How does an antibody grip a surface where oily groups lie among negative charges? The target is the spliceosomal protein DIB1, and this site mixes aromatic rings, aspartates, glutamates and exposed loop backbone. Covering nonpolar surface releases water, but every polar group buried along the way needs a new partner.

Target sequence: MSYFLPHLPSGWHVDEAIKSEEDRVVVLRFGHDWDSQCMMMDETLYSVAEKVQNFAVIYLVDITEVPDFNKMYELYDPCTVMFFYRNKHIMIDLGTGNNNKI

Starting antibody Fv: VH: EVQLVESGGGLVQPGGSLRLSCATSGYTFSDYAMHWMRQAPGKGLEWVAGIIVYNDITSYADSVKGRFTISVDKSKNTLYLQMNSLRAEDTAVYYCARDLTPGYSSVDLVFGVWGQGTLVTVSS VL: DIQMTQSPSSLSASVGDRVTITCRASQDVIALLNWYQQKPGKAPKLLIYYADTLESGVPSRFSGSGSGTDYTLTISSLQPEDFATYYCQQAKRIPPTFGAGTKVEIK

In silico complex, binder last:
């Protein structure tokens, strides 16, 4: 049982992480570890990681180190969480109109 | 120069307790995750526990969960491993190690800097 | 937990030989795979991380390759200082896990 959230170091690793899970949702937090909004999100991710470990895996991605997805997913906010299942982006409707991400 | 120096190893009876220390220098302590690994005599390496120093988030191997506690003292730049309810199978050289790159909420699990180790022997 | 199987468990080689050590993971580790060298009585030393990236100060005769579940450490021309035990370690999942090691000895 672990609270640690592994870091993905490149766009290639992000793509491979998304492809590698047949039965689990891949959760990616895009941003920076040092950003205050990301820190708040990461605390939430820690609190749920154990509960969801059987159906989700969580990775953290630095958007400066890995700029590959910034334009494609409009990663202009300091902190973005996205969900993938079986190599497909899952849209999340929170009633904000920003259904691609949280 | 980054340096990690373990201390506190020794001989202890089964069921006893021991606290290991890892004094650090040469870098900003709170910027990195820190880990304990161990190696039984003549055996391979096993990860024991880790801590993200910035926010105190910890993780433990199942073999030590509930018995060992990883912690830090930021004012002393020191990592600790409190080991309780020790068993013969805990006999090993214990190494502290630093994650490769700074992480305030993430870990690399790439052990770029290691101390020289401290021997813990659990024997009747 | 992800199990790491190294082969061979030991080998003997001469100075100048090309040495290849393999590591197989029980599941795809997406090239989050590291290699360490350990000499007797010493701490492990990071050689290669993320399958193929050399750590600073590591001689270029060391190289890493592989993908998926199968990874290889190669020493292109073995030197006297390379007699050691080598470990692979996956960094995809908690707990990080190590192979049992490959001991490289001089003939």
């Amino acid at each position: 049982m672990s609270y640690f959230l592994p870091h993905l170091p490149s766009g290639w690793h992000v793509d491979e992480a998304i492809k590698s899970e047949e039965d689990r949702v891949v959760v990616l937090r895009f941003g920076h570890d040092w950003d205050s909004q990301c820190m708040m999100m990461d605390e939430t991710l820690y609190s749920v990681a154990e509960k969801v470990q059987n159906f989700a895996v969580i990775y953290l991605v630095d958007i400066t180190e890995v700029p590959d997805f910034n334009k494609m997913y409009e990663l202009y906010d300091p902190c973005t969480v996205m969900f993938f299942y079986r190599n497909k982006h899952i849209m999340i409707d929170l009633g904000t109109g920003n259904n691609n991400k949280i | 120069e980054v340096q990690l120096v373990e201390s506190g190893g020794g001989l202890v009876q089964p069921g006893g307790s021991l606290r290991l220390s890892c004094a650090t220098s040469g870098y900003t302590f709170s910027d990195y995750a820190m880990h304990w690994m161990r190696q039984a005599p003549g055996k391979g390496l096993e990860w024991v526990a880790g801590i993200i120093v910035y926010n105190d988030i910890t993780s433990y191997a199942d073999s030590v969960k509930g018995r060992f506690t990883i912690s830090v003292d930021k004012s002393k730049n020191t990592l600790y491993l409190q080991m309780n309810s020790l068993r013969a199978e805990d006999t090993a050289v214990y190494y502290c190690a630093r994650d490769l790159t700074p992480g305030y909420s993430s870990v690399d699990l790439v052990f770029g800097v290691w101390g020289q180790g401290t021997l813990v022997t659990v024997s009747s | 937990d992800i199990q790491m199987t190294q082969s061979p468990s030991s080998l003997s080689a001469s100075v100048g030989d090309r040495v290849t050590i393999t590591c197989r993971a029980s599941q795809d580790v997406i090239a989050l795979l590291n290699w360490y060298q350990q000499k007797p009585g010493k701490a492990p030393k990071l050689l290669i991380y993320y399958a193929d990236t050399l750590e600073s100060g590591v001689p270029s005769r060391f190289s890493g390759s592989g993908s998926g579940t199968d990874y290889t450490l190669t020493i292109s021309s073995l030197q006297p200082e390379d007699f050691a035990t080598y470990y692979c370690q996956q960094a995809k999942r908690i707990p990080p896990t190590f192979g049992a090691g490959t001991k490289v000895e001089i003939k």

HC and LC mark the antibody's heavy and light chains, and residues without a prefix belong to the target. Numbering is sequential along each chain. The parent is the best design so far, from which each mutant is made. Every structure and every change in binding here comes from computer prediction, with nothing measured at the bench.

Q: In CDR-H3, HC Y104 rests against D33 and W34, while HC S105 hydrogen-bonds to D33, D42 and Y46. What does HC Y104R + HC S105R do?

A: The mutant is a poorer predicted binder. HC R104 reaches H7 and forms a salt bridge with E65, and HC R105 pairs with E43. However, the serine's side-chain bonds to D33 and D42 disappear, as does a salt bridge from LC R93 to E21. The new charge pairs apparently do not repay these losses.

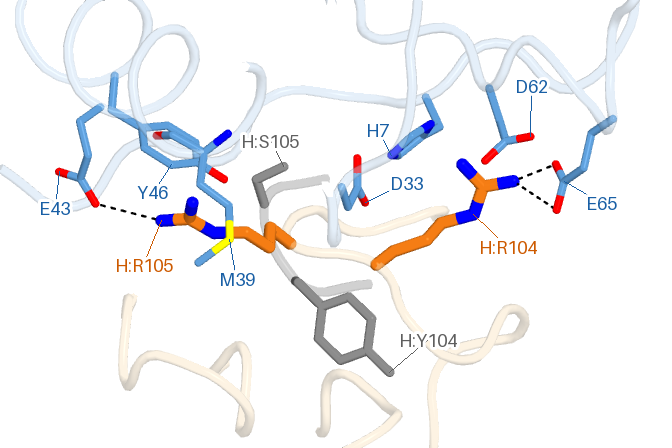
HC Y104R + HC S105R near D33, E43 and E65, with old side chains gray, new ones orange and target residues blue. The close-ups each come from a single predicted structure, whose polar contacts are dashed; only those that persist from model to model count as bonds in the text.

Q: In CDR-H2, HC I57 touches F4 and Y46, and HC S59 also meets F4. How does HC I57V + HC S59V fare?

A: It is strongly disfavored by the calculation, which finds no reliable placement for the antibody. A shortened isoleucine or a branched replacement for serine could spoil the fit around F4, but the two effects cannot be separated.

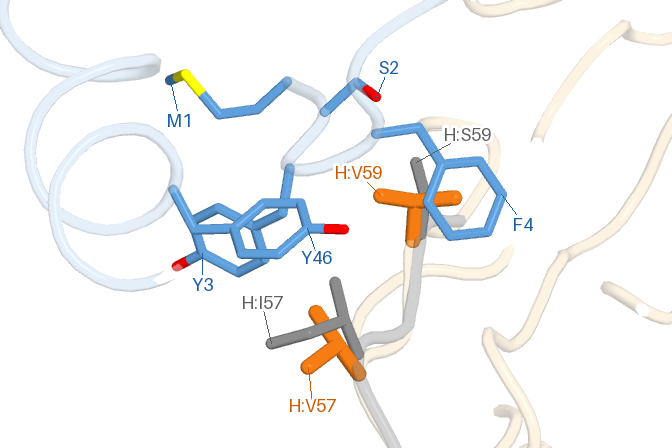
HC I57V + HC S59V overlaid on the parent's pose, near F4 and Y46.

Q: The ring of LC Y50, in CDR-L2, lies against P9. What follows from LC Y50N?

A: Predicted binding is far poorer, and the bound arrangement becomes uncertain. Aromatic rings stack well on proline, and a small polar amide probably cannot supply the same surface.

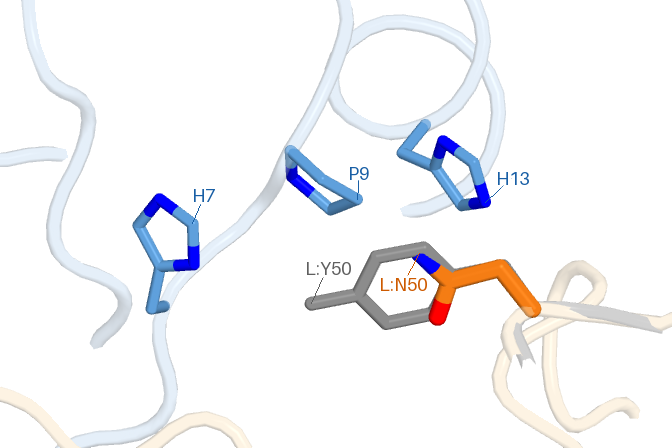
LC Y50N superimposed on the parent's pose, beside H7, P9 and H13.

Q: HC S59 and HC V107 both contact F4, and the valine, in CDR-H3, pairs its backbone with those of L5 and H7. What about HC S59D + HC V107Y?

A: The calculation heavily disfavors it. The tyrosine still meets F4 but loses the backbone pairing, and the aspartate only grazes S2 and Y3. Although new contacts appear elsewhere, HC I52 and HC I57 both leave F4. Extra bulk or a charge beside that ring may be disturbing the fit.

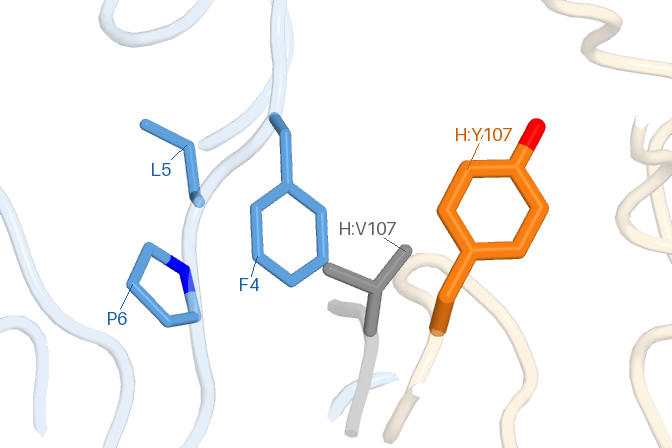
HC V107Y with F4, L5 and P6.

Q: LC I30, in CDR-L1, sits on a target helix at E16 and A17. What happens with LC I30R?

A: This is a much poorer predicted binder, with no dependable model of the complex. A nearby glutamate does not guarantee a salt bridge, and the position may need compact nonpolar packing against the helix.

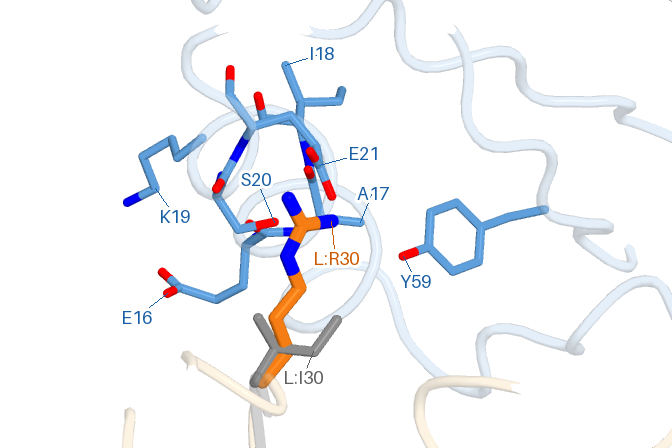
LC I30R placed on the parent's pose, near E16, A17 and E21.

Q: HC Y54, in CDR-H2, covers M39, and HC Y104 lies on D33 and W34. How does HC Y54V + HC Y104M compare?

A: It is disfavored by the calculation. Methionine preserves the contacts of HC Y104, but valine does not reach M39, and HC S105 exchanges its side-chain hydrogen bond to D33 for simple packing. The lost M39 contact is a plausible cause, though neither substitution is isolated.

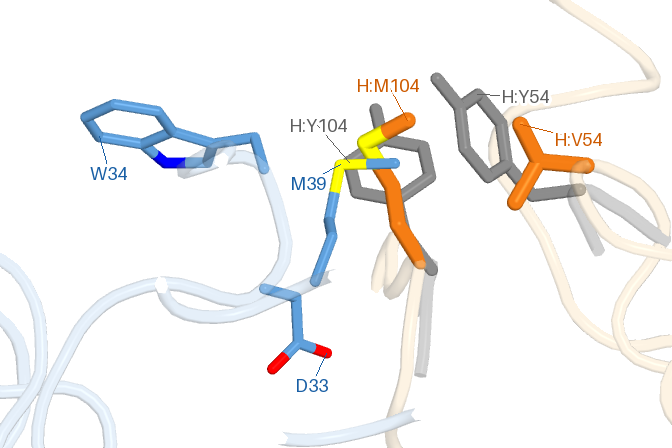
HC Y54V + HC Y104M with D33, W34 and M39.

Q: Besides resting on D33 and W34, HC Y104 bonds to D33 through its backbone. What is the effect of HC Y104T?

A: The result is a poorer predicted binder. Threonine keeps that bond and adds one to the backbone of D33, but the packing is gone, and LC R93 loses its bridge to E21. A side chain long enough to cover W34 seems worth more than the added hydrogen bond.

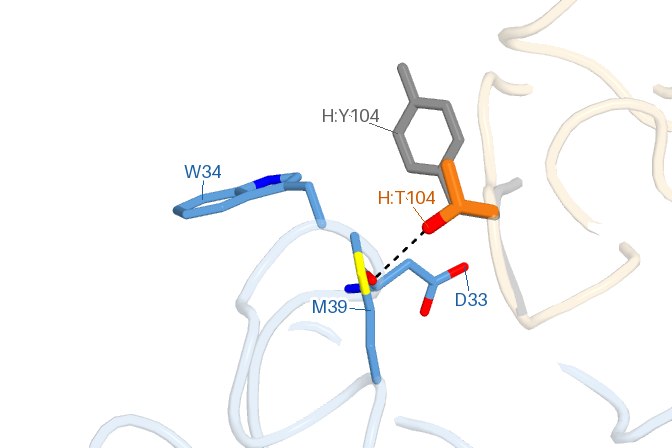
HC Y104T beside D33 and W34.

Q: HC V107 touches F4, and LC A31, in CDR-L1, touches W12. Where does HC V107G + LC A31G lead?

A: Predicted binding falls sharply, and no trustworthy pose emerges. Glycine removes the carbon atoms that meet these rings and makes loops more flexible. Either effect, at either position, could be responsible.

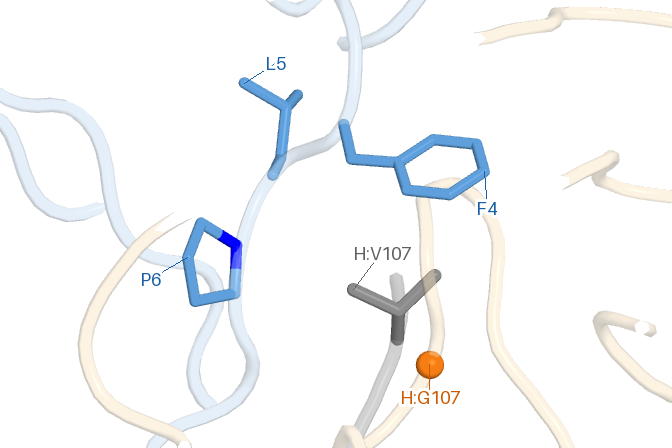
HC V107G overlaid on the parent's pose, with F4, L5 and P6.

Q: The parent still has HC Y104 against D33 and W34. What does HC Y104R do alone?

A: It is favored by the calculation and becomes the parent. Arginine makes the same contacts as tyrosine, so contacts alone do not explain the gain. It plausibly supplies both the reach that threonine lacks and a positive charge, absent from methionine, that suits the acidic surroundings.

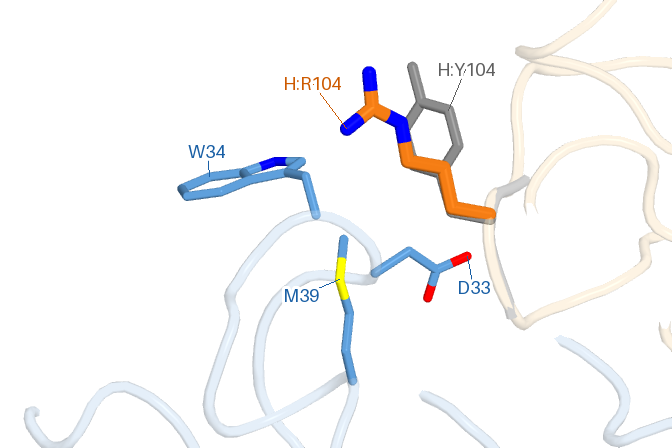
HC Y104R beside D33 and W34.

Q: In this parent, HC Y54 still covers M39. What comes of HC Y54D?

A: The mutant is a far poorer predicted binder. Aspartate makes no lasting contact, and HC S105 loses its side-chain bond to D33, just as in the mutant containing HC Y54V. The ring may help seat the neighboring loop, and a negative charge probably suits this acidic region badly.

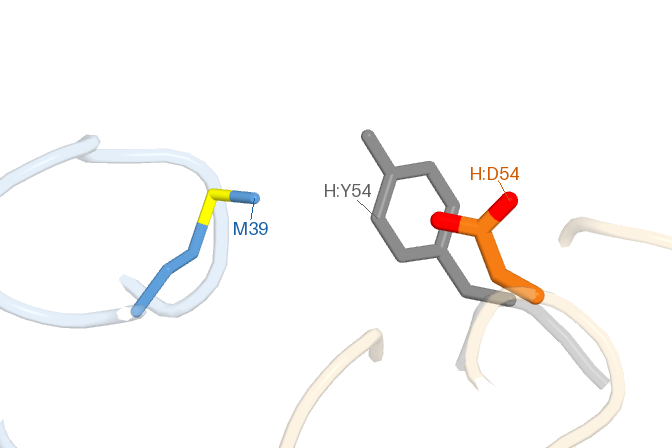
HC Y54D with M39.

Q: HC A33, in CDR-H1, has no consistent contact with the target. How does the calculation treat HC A33V?

A: It favors the substitution, which joins HC Y104R in the parent. Valine has no consistent target contact either, leaving the gain unexplained. One possibility is that it fills space beside the binding loops and steadies them.

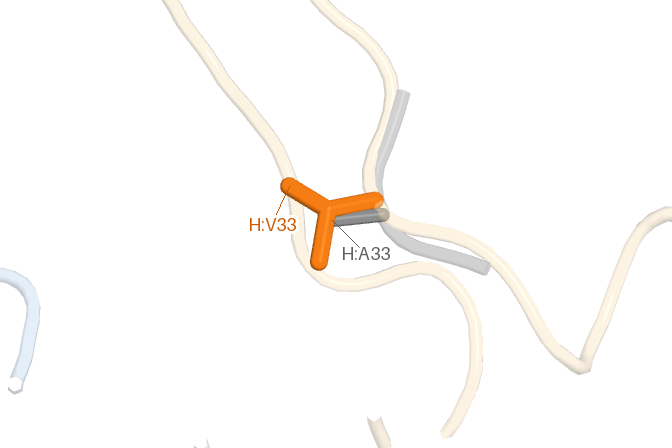
HC A33V, with no target residue near enough to draw.

Q: The hydroxyl of HC S105 bonds to D33 and D42, while HC V107 meets F4 and pairs with the backbone of L5 and H7. What about HC S105R + HC V107A?

A: This pair is strongly disfavored by the calculation. Alanine still touches F4, now joined by HC V33, but both the backbone pairing and the hydroxyl's bonds vanish. Either loss could account for the decline.

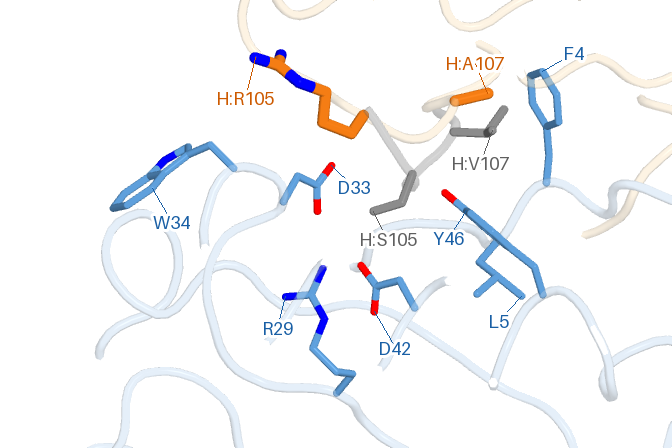
HC S105R + HC V107A among F4, L5, D33, D42 and Y46.

Q: HC S59 now bonds to the backbone of S2 and touches S2 and F4, while LC Y50 lies on P9. How does HC S59H + LC Y50S turn out?

A: It is a much poorer predicted binder, and its placement is unresolved. Losing the ring over P9 may be enough, as LC Y50N suggests, though histidine could also crowd the target's N-terminal segment.

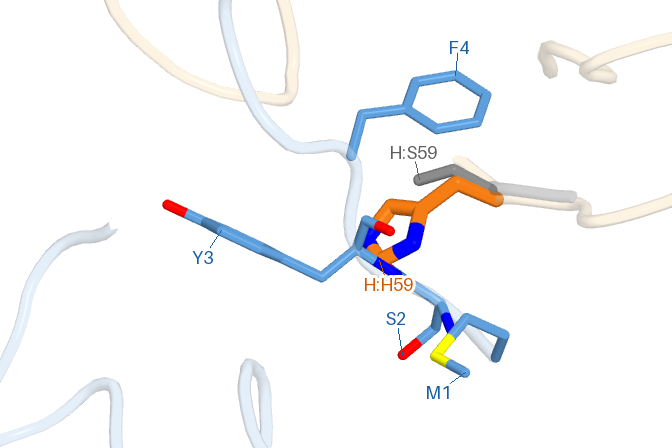
HC S59H superimposed on the parent's pose, near S2, Y3 and F4.

Q: With HC S105 bonded to D33 and D42, and LC Y50 against P9, what does HC S105R + LC Y50N give?

A: The calculation disfavors it by a wide margin and yields no convincing complex. There are no reliable new contacts to interpret, but the result agrees with that of LC Y50N alone.

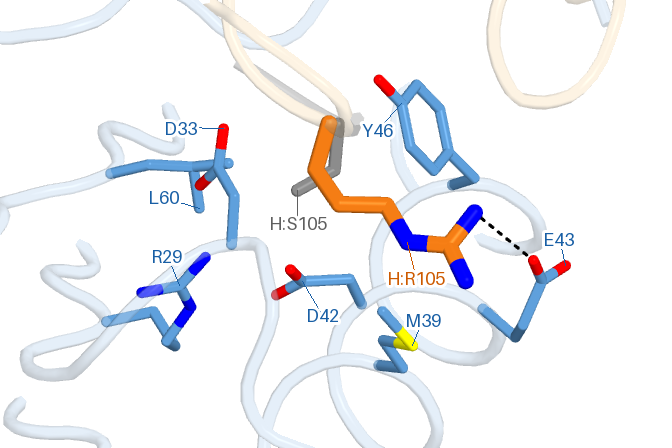
HC S105R near D33, D42, E43 and Y46.

Q: What if HC S105R is made by itself, replacing only the serine that bonds to D33 and D42?

A: Predicted binding is far poorer. Arginine keeps the backbone bonds to D33 and Y46, packs broadly and forms a salt bridge with E43. Yet the hydroxyl's bonds are lost, and HC S59 lets go of S2. A small donor fitted between carboxylates appears more valuable here than a large cation.

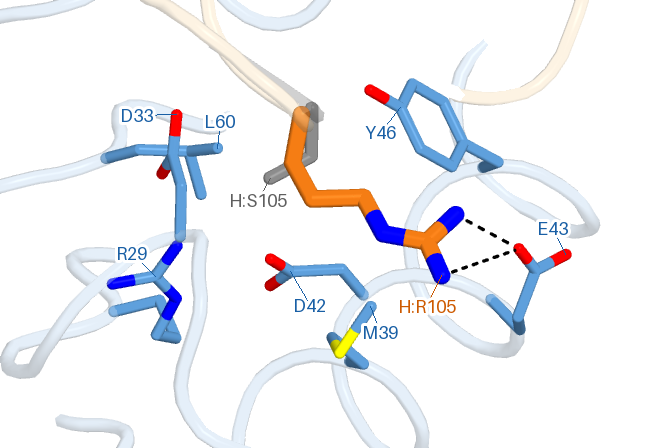
HC S105R with D33, M39, D42, E43 and Y46.

Q: HC T101, in CDR-H3, makes no stable target contact. LC R93, in CDR-L3, pairs with E21 but lies near the positive R24. What results from HC T101K + LC R93G?

A: The mutant is a better predicted binder, and both substitutions are kept. Lysine forms a salt bridge with E65, while glycine gives up the E21 bridge and removes the charge beside R24. The gain may reflect new attraction, relieved repulsion or both.

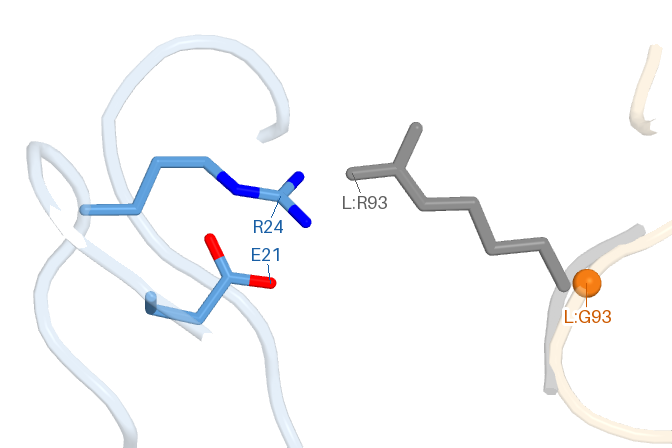
LC R93G with E21 and R24.

The best design overall carries HC A33V + HC T101K + HC Y104R + LC R93G. It is a far better predicted binder than the starting antibody, and its interface is modelled with confidence.

Final sequence: VH: EVQLVESGGGLVQPGGSLRLSCATSGYTFSDYVMHWMRQAPGKGLEWVAGIIVYNDITSYADSVKGRFTISVDKSKNTLYLQMNSLRAEDTAVYYCARDLKPGRSSVDLVFGVWGQGTLVTVSS VL: DIQMTQSPSSLSASVGDRVTITCRASQDVIALLNWYQQKPGKAPKLLIYYADTLESGVPSRFSGSGSGTDYTLTISSLQPEDFATYYCQQAKGIPPTFGAGTKVEIK

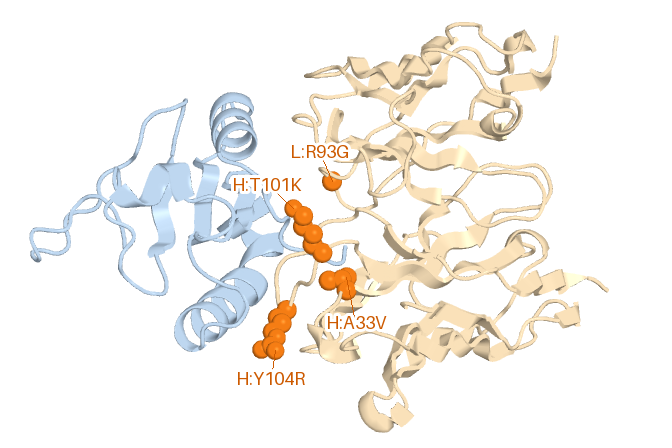
The final complex, with the target pale blue, the antibody pale orange and side chains that differ from the start as orange spheres.

What, then, does this target want? The predictions favor a closely fitted CDR-H3, with small hydroxyl side chains at HC 105 and HC 106 bonding to D33, the former also to D42. Valine at HC 107 lies against F4 and pairs with the target's backbone. HC I52, HC I57, HC S59 and LC I94 complete the surroundings of F4. Aromatic rings are preferred at HC 54 over M39 and at LC 50 over P9, as is a nonpolar side chain at LC 30 against the helix.

The calculation welcomes positive charge at selected places: arginine at HC 104, and lysine at HC 101 when accompanied by glycine at LC 93. It also favors valine at HC 33, outside the direct contacts. It argues against arginine at HC 105 or LC 30, aspartate at HC 54, a short side chain at HC 104 and small polar replacements for LC Y50. Every mutant that alters HC S59 or HC V107 is also disfavored, though each carries another substitution. On this acidic surface, added positive charge appears to help predicted binding only where the central packing and hydrogen bonds survive.